An antibody Fv against a Microvirga DUF1476 protein

The starting design is a 228-residue antibody Fv that sits across helices and adjoining loops of its target, a DUF1476 domain-containing protein from Microvirga.

Target sequence: MTLFEDRERAFEQMFAHDEEARFRALARRNRLLGQWAATQLGLKGQKADDYVNEVGRSLVAQVVDAGLVEKLRVDFEAGGVNLSEEQIRQKMAELMAVAVTQVRSSTW

Starting design: VH: QVQLVQSGAEVKKPGASVKVSCKAFGYTFTTFPVHWVRQAPGQGLEWVGWILPSKGWTRYAQKFQGRVTMTRDTSISTAYMELSRLRSDDTAVYYCARRGDKPYPNALEYWGQGTMVTVSS VL: DIQMTQSPSSVSASVGDRVTIACQASQSISDFLNWYQQRPGKAPQLLIYKASSLQSGVPSRFSGSGSGTDFTLTINSLQPEDFATYYCQQGNNYPLTFGGGTKLEIK

Backbone model:
């Protein structure tokens, strides 16, 4: 194995880790968001866990942030939670910053 | 013409449980929360909690947490409130209610006729 | 929990009078304040939602105002059917909470 092949393999691993870090940050944000939203909805126990997992599935389905905002808006409306779309977007941004920090520190 | 029809009056002893039903007519039952509100004789109104029939989500006032269970049967458009370990101060008329078409400000537009629950030894 | 304080607890008035009922929240509830009328032996009926919006079928002699913590229900030119108990209710926070009620009696 040549020095160039070692560098290419290391470089590819870095890119894979960078993509994994981006995926982990989005997954972490969506988990935090689901937990926050479940609390707003007054969900407890298994129903809270199910909701967190439901929000987490949006990353797998490649739902963009606007779609996630709309999901939360609809769920909050159905659940009688008085939070606007603007408040939801503000919380998503806050939790994204938290998630990025947690992934950078290798804490999850 | 939205209508909520409740089960009949109940007389219970302390320590028993009661289950009150609320049958919905004139709207898509699964899309609106069913609220429960009680009123002791000569007293004001007290919110007990609600259930969202489509998802089975519930929220209870802290005072009732651990004693109240709200359920539904979507096949017959009926919501239920069960209150356990009854005390004399649970004597009240229990209403079911539905909000108006808009979720905010959680205004209760439609009310059942009420179910008198009497708890006496 | 948000406490809702209604005043007065009762009022005596005559047909044709103007009556004002106050409701105070223990913290800001924006304009998420609803008013109900309850006649003896009957379920409450929604009069006003979102502080000032008149429910369909409610006579225009009823009006509501306020925002934040202080709210008012006004009944202009009382009619015989208006003698009932009135409740405010906040819809901003769980648990939903009601005022203690104001009984409007004929003088």
């Amino acid at each position: 194995m040549t020095l160039f092949e070692d560098r290419e393999r290391a470089f590819e691993q870095m890119f894979a880790h960078d993509e994994e870090a981006r995926f982990r940050a989005l997954a972490r944000r969506n988990r935090l968001l689901g937990q926050w939203a479940a609390t707003q909805l007054g969900l407890k126990g298994q129903k809270a866990d199910d909701y967190v997992n439901e929000v987490g599935r949006s990353l797998v389905a490649q739902v963009v942030d606007a779609g996630l905002v709309e999901k939360l808006r609809v769920d909050f409306e159905a659940g009688g939670v008085n939070l606007s779309e603007e408040q939801i977007r503000q919380k998503m941004a806050e939790l994204m910053a938290v998630a990025v920090t947690q992934v950078r520190s290798s804490t999850w | 013409q939205v209508q909520l029809v409740q089960s009949g009056a109940e007389v219970k002893k302390p320590g028993a449980s009661v289950k009150v039903s609320c049958k919905a007519f004139g709207y898509t039952f699964t899309t609106f929360p069913v609220h429960w509100v009680r009123q002791a004789p000569g007293q004001g109104l007290e919110w007990v909690g609600w259930i969202l029939p489509s998802k089975g989500w519930t929220r209870y006032a802290q005072k009732f947490q651990g004693r109240v269970t709200m359920t539904r049967d979507t096949s017959i458009s009926t919501a239920y409130m069960e209150l356990s370990r009854l005390r004399s101060d649970d004597t009240a008329v229990y209403y079911c209610a539905r909000r108006g078409d808009k979720p905010y400000p959680n205004a209760l537009e439609y009310w059942g006729q009420g179910t008198m629950v009497t708890v006496s030894s | 929990d948000i406490q809702m304080t209604q005043s007065p607890s009762s009022v005596s008035a005559s047909v044709g009078d103007r009556v004002t009922i106050a409701c105070q929240a223990s913290q800001s509830i924006s304009d998420f304040l609803n008013w109900y009328q309850q006649r003896p032996g009957k379920a409450p009926q929604l009069l006003i939602y979102k502080a000032s919006s008149l429910q369909s079928g409610v006579p225009s002699r009823f009006s509501g105002s306020g925002s934040g913590t202080d709210f008012t229900l006004t009944i202009n030119s009382l009619q015989p059917e208006d003698f009932a108990t009135y409740y405010c209710q906040q819809g901003n926070n769980y648990p939903l909470t009601f005022g203690g009620g104001t009984k409007l009696e004929i003088k």

Binder residues are marked VH or VL and numbered sequentially along each chain, not by an antibody scheme. In the model, CDR-H2 of VH lies against target residues that include Leu41, Lys47, Tyr51 and Ala78, while CDR-H3 and two VL loops meet the target stretch from Glu77 to Asn82. All structures and binding effects here are computed, and only experiments could confirm them.

1. What happens with methionine in place of VH Thr58, which only grazes target Gly42? The change is predicted to be neutral, so the starting design stays. Methionine brushes target Gly42 and Lys47, probably too lightly to matter.

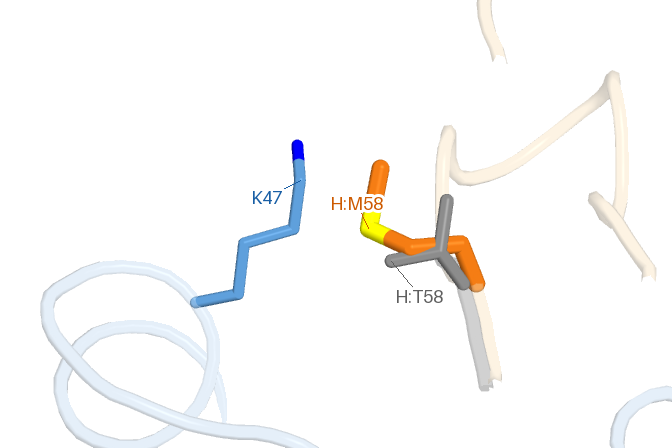
Methionine (orange) in place of VH Thr58 (gray), with target Lys47 (blue). Only one of the repeated predictions is pictured each time, with dashes for its possible hydrogen bonds; the text counts only contacts that most of the models share.

2. What about asparagine in place of VH Trp50, together with leucine in place of VH Arg59? The tryptophan rests on target Gly79, while the arginine hydrogen-bonds to the backbone of target Gln40 and Leu41 and leans on the latter. The predicted effect is strongly negative, and both changes are dropped. The variant cannot be placed reliably on the target. Losing a broad ring, a hydrogen-bond donor or both could be responsible.

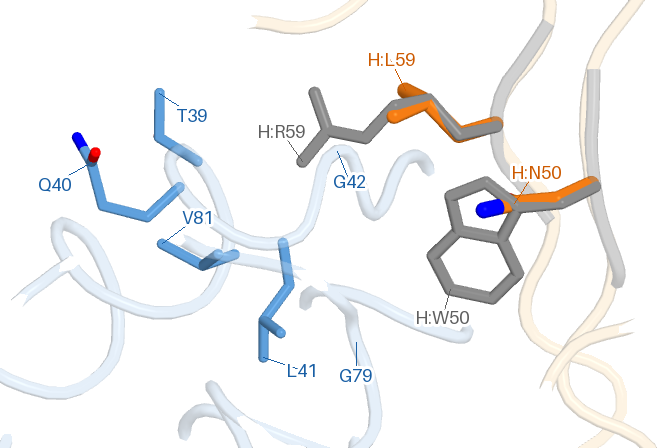
Asparagine in place of VH Trp50 and leucine in place of VH Arg59, overlaid on the earlier pose, with target Gln40, Leu41 and Gly79.

3. How does aspartate fare in place of VH Gly56, whose backbone hydrogen-bonds to target Lys47? It is predicted to be beneficial, and this variant becomes the best design so far. The backbone bond remains, and the new carboxylate forms a salt bridge with the same lysine. A negative charge beside this positive group is the likely advantage.

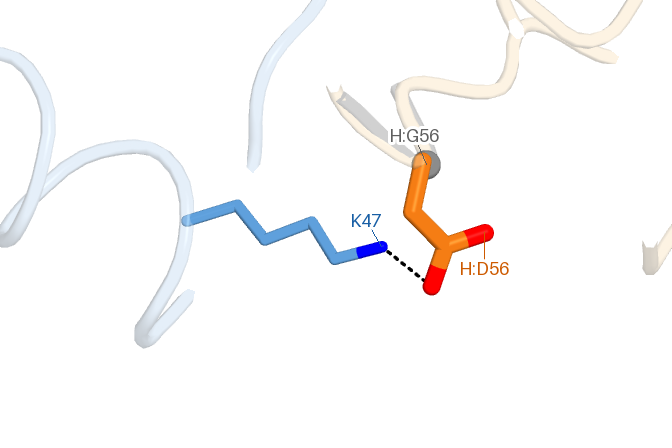
Aspartate in place of VH Gly56, with target Lys47.

4. What does aspartate do in place of VH Leu52, which lies against target Ala78? The change is predicted to be strongly deleterious and is set aside. No dependable binding pose emerges. Alanine's methyl group suits a nonpolar neighbour, and a carboxylate there would probably shed water without gaining a partner.

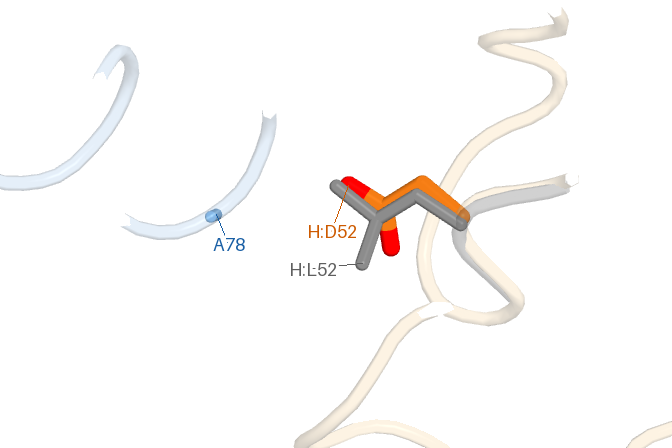
Aspartate in place of VH Leu52, overlaid on the earlier pose, with target Ala78.

5. What follows from tryptophan in place of VH Asp56, which holds target Lys47 by a salt bridge and a backbone hydrogen bond? The predicted effect is negative, so aspartate stays. Tryptophan keeps only the backbone bond, suggesting that aromatic bulk cannot stand in for a complementary charge.

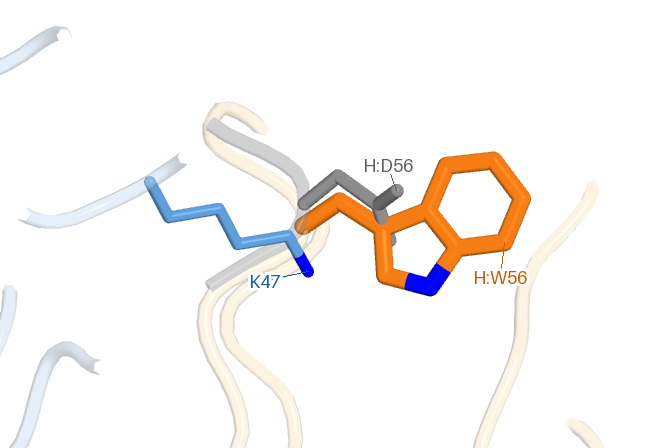
Tryptophan in place of VH Asp56, with target Lys47.

6. How does the design respond to arginine in place of VH Lys55, which just reaches target Glu54? This change is predicted to be beneficial and joins VH Asp56 in the best design so far. Arginine forms salt bridges with target Glu54 and Asp75, although it also approaches the positive target Lys71. Its broad guanidinium group probably spans the two acids better than lysine's single amine, outweighing any repulsion.

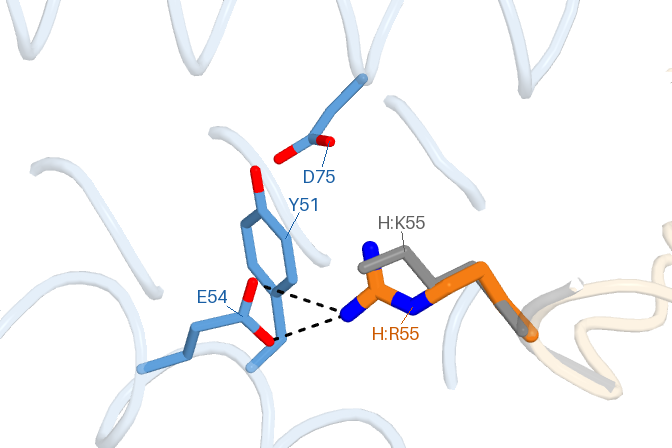
Arginine in place of VH Lys55, with target Tyr51, Glu54 and Asp75.

7. What comes of aspartate in place of VH Tyr104, with asparagine in place of VL Tyr94? The VH tyrosine covers target Val81 and Asn82 and hydrogen-bonds to the valine's backbone. The VL tyrosine rests on target Gly80 and bonds to the backbone there and at Gly79. Together the changes are predicted to be neutral, and neither is kept. Both new residues only skim the target. Elsewhere, VH Arg99 gains a salt bridge with target Glu77 and VH Pro105 settles against target Asn82, while VH Arg59 loses its bond to target Leu41 and VH Pro103 its packing against target Glu77. These gains and losses may roughly cancel.

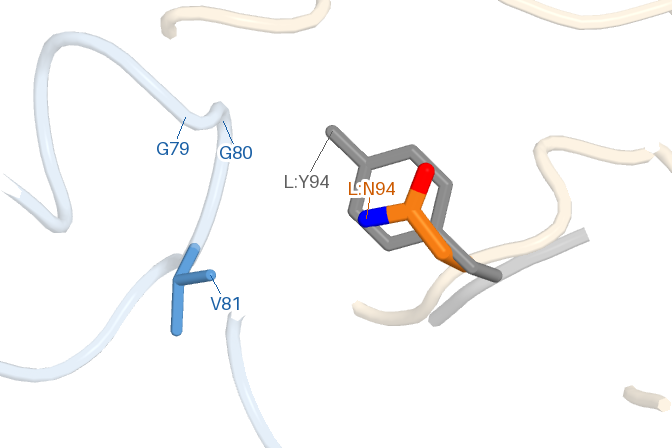
Asparagine in place of VL Tyr94, with target Gly79, Gly80 and Val81.

8. What about aspartate in place of VH Trp57, which sits against target Leu41, Leu43, Tyr51 and Asp75? A large negative effect is predicted, and tryptophan stays. The variant's pose is uncertain. A short acid probably cannot cover this mostly hydrophobic patch, and target Asp75 may repel it.

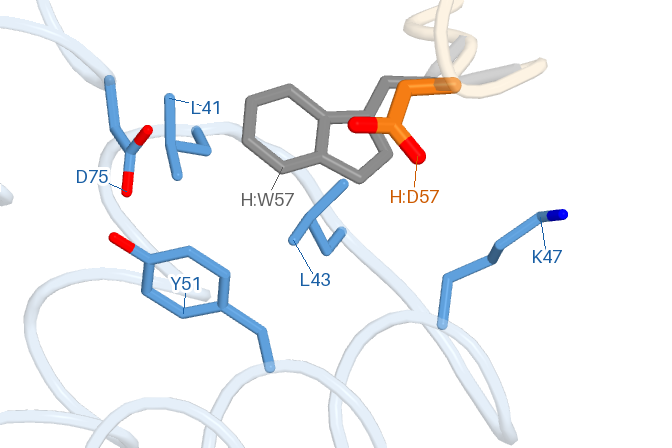
Aspartate in place of VH Trp57, overlaid on the earlier pose, with target Leu41, Leu43, Tyr51 and Asp75.

9. What happens with leucine in place of VH Arg99 and glutamate in place of VL Phe32? The arginine brushes target Glu77, and the phenylalanine lies against target Asn82. The pair is predicted to be strongly deleterious and is discarded. There is no trustworthy pose to read contacts from. Both changes make the binder more negative, which may be unfavorable near target Glu77, but their effects cannot be separated.

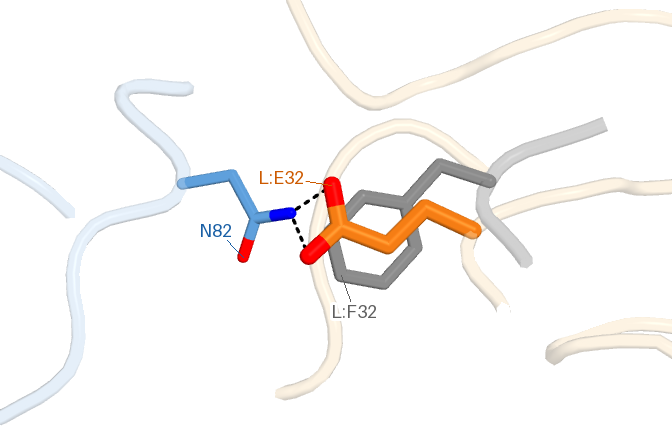
Glutamate in place of VL Phe32, with target Asn82.

10. How does tyrosine fare in place of VH Asn106, which in the best design so far hydrogen-bonds to the backbone of target Gly80? Its predicted effect is negative, so asparagine remains. Tyrosine presses against that glycine without the bond, and VH Tyr104 loses its packing against target Asn82. The larger ring may unsettle CDR-H3 as well as costing a polar contact.

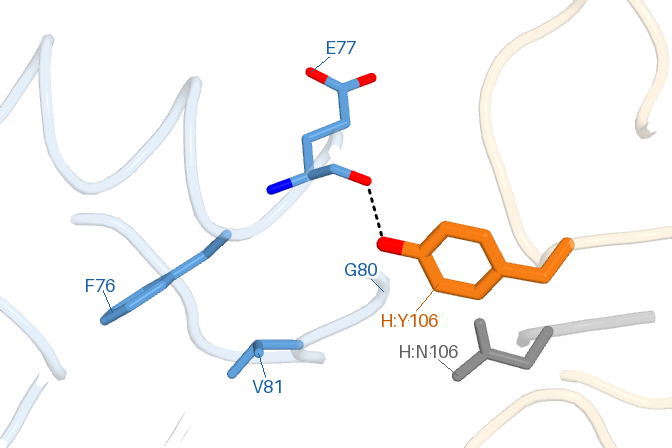
Tyrosine in place of VH Asn106, with target Phe76, Glu77, Gly80 and Val81.

11. What does glutamate do in place of VH Asp56, the salt-bridge partner of target Lys47? It is predicted to be neutral, and aspartate is retained. Glutamate shows a backbone hydrogen bond to the lysine but no salt bridge. A nearby negative charge may therefore be enough, even without close pairing.

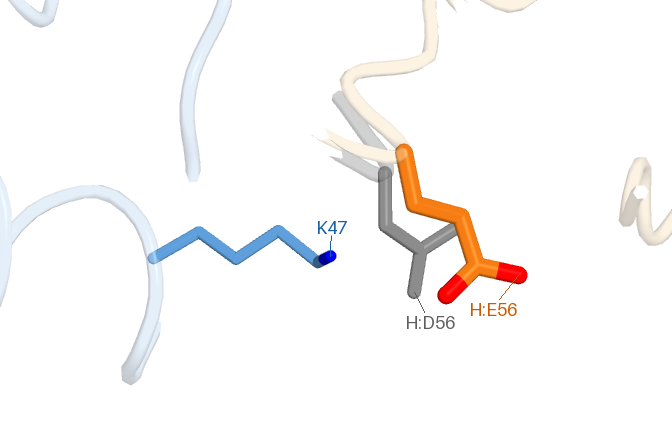
Glutamate in place of VH Asp56, with target Lys47.

12. What follows from lysine in place of VH Arg55 and phenylalanine in place of VH Asp56? The arginine pairs with target Glu54 and Asp75, and the aspartate with target Lys47. The predicted effect is strongly negative, and neither change is carried forward. Lysine only grazes those three residues, while phenylalanine makes a backbone hydrogen bond to target Lys47. Weaker charge pairing at both positions is the likely cause, in line with rounds 5 and 6.

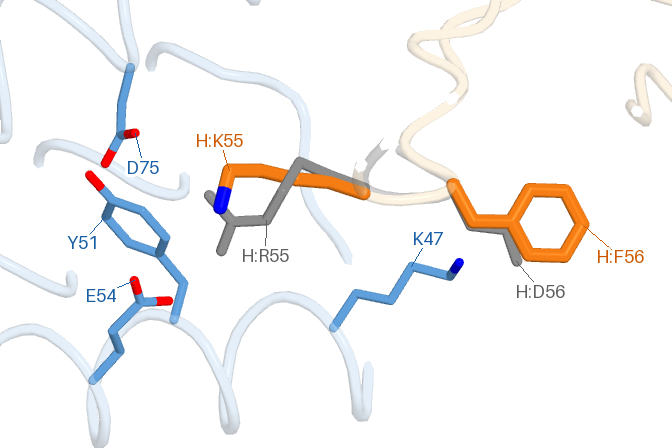
Lysine in place of VH Arg55 and phenylalanine in place of VH Asp56, with target Lys47, Glu54 and Asp75.

13. What about alanine in place of VH Val34, a CDR-H1 residue with no consistent target contact? The predicted effect is negligible, and valine stays. Alanine does not engage the target either, which probably explains the indifference.

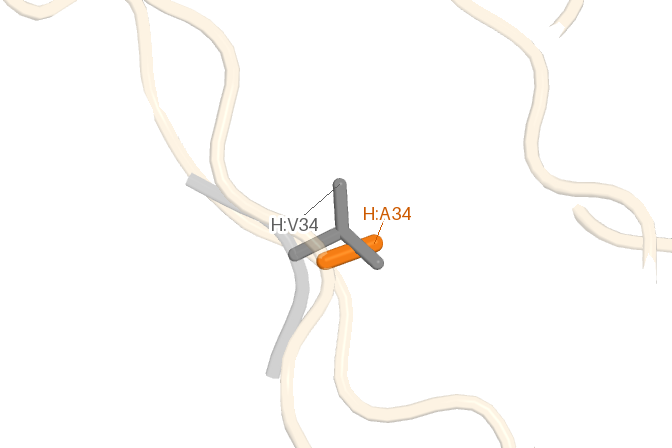
Alanine in place of VH Val34, with no target residue near enough to draw.

14. How does the design respond to threonine in place of VH Arg55 and asparagine in place of VL Phe32? The arginine bridges target Glu54 and Asp75, and the phenylalanine meets target Asn82. This combination is predicted to be strongly deleterious and is dropped. Its placement on the target is unresolved. Short, uncharged threonine cannot form the salt bridges, a plausible cost, though the VL change may contribute too.

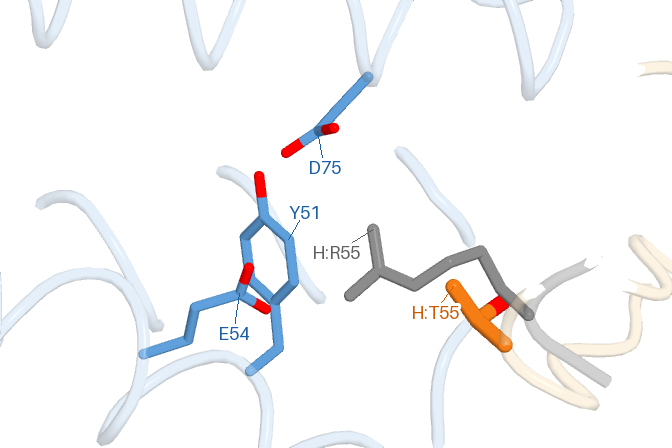
Threonine in place of VH Arg55, with target Tyr51, Glu54 and Asp75.

15. What does leucine do in place of VL Phe32, whose ring rests on target Asn82? The change is predicted to be neutral and is not adopted. Leucine makes only glancing contact there, and VH Asn106 loses its bond to target Gly80. Apparently neither the ring nor that bond is essential, which points toward bulk as the problem in round 10.

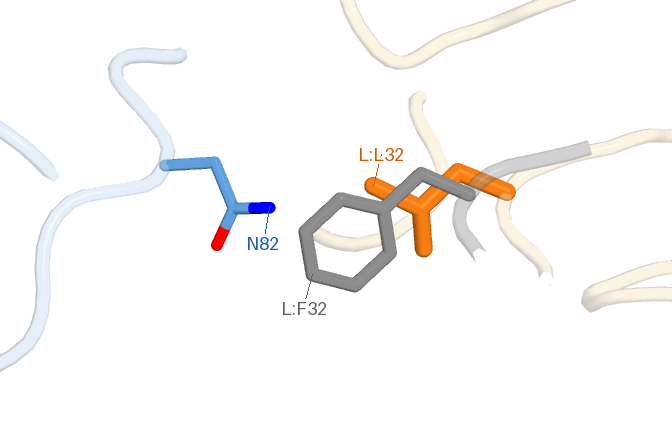
Leucine in place of VL Phe32, with target Asn82.

16. What comes of lysine in place of VH Pro103, with leucine in place of VH Tyr104? The proline leans on target Glu77, while the tyrosine covers target Val81 and Asn82 and bonds to the valine's backbone. The predicted effect is positive, and both changes are kept. Lysine lies against target Glu77, and leucine lightly touches target Gly80, Val81 and Asn82. These contacts do not explain the gain. Lysine's charge may suit the glutamate, but no salt bridge appears, and neither change is tested alone.

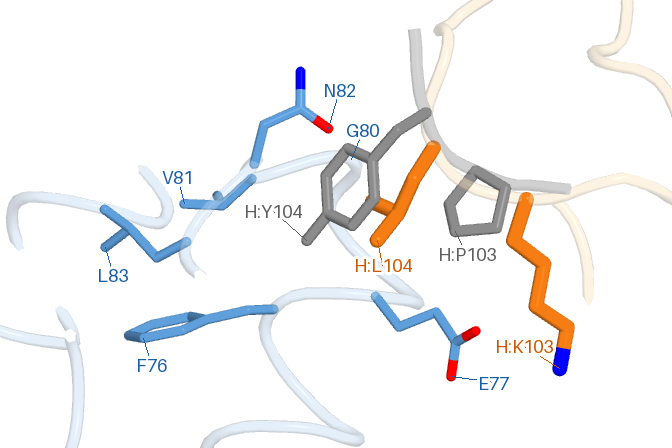
Lysine in place of VH Pro103 and leucine in place of VH Tyr104, with target Glu77, Gly80, Val81 and Asn82.

The best design overall comes from round 16 and is predicted to be far better than the start, with moderate confidence in its modelled interface. It carries four changes, all in VH: Arg55, Asp56, Lys103 and Leu104.

Final design: VH: QVQLVQSGAEVKKPGASVKVSCKAFGYTFTTFPVHWVRQAPGQGLEWVGWILPSRDWTRYAQKFQGRVTMTRDTSISTAYMELSRLRSDDTAVYYCARRGDKKLPNALEYWGQGTMVTVSS VL: DIQMTQSPSSVSASVGDRVTIACQASQSISDFLNWYQQRPGKAPQLLIYKASSLQSGVPSRFSGSGSGTDFTLTINSLQPEDFATYYCQQGNNYPLTFGGGTKLEIK

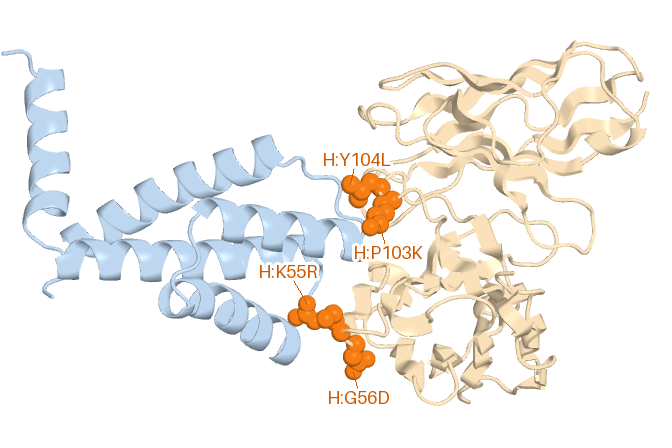
The whole final complex, with the target pale blue, the binder pale orange and the side chains that differ from the start as orange spheres.

What does this target want from a binder? The predictions favor a CDR-H2 that combines nonpolar packing with matched charges. That means tryptophan at VH 57 against target Leu41, Leu43 and Tyr51, leucine at VH 52 against target Ala78, arginine at VH 55 for target Glu54 and Asp75, and either acid at VH 56 near target Lys47. They also favor keeping VH Trp50 and Arg59, which are tested only together.

Along the target stretch from Glu77 to Asn82, the predictions allow more freedom. They favor VH Lys103 and Leu104 as a pair and compact asparagine at VH 106, and they accept phenylalanine or leucine at VL 32. They argue against aspartate at VH 52 or 57, large aromatics at VH 56 or 106, giving up VH Arg55, and combining leucine at VH 99 with glutamate at VL 32.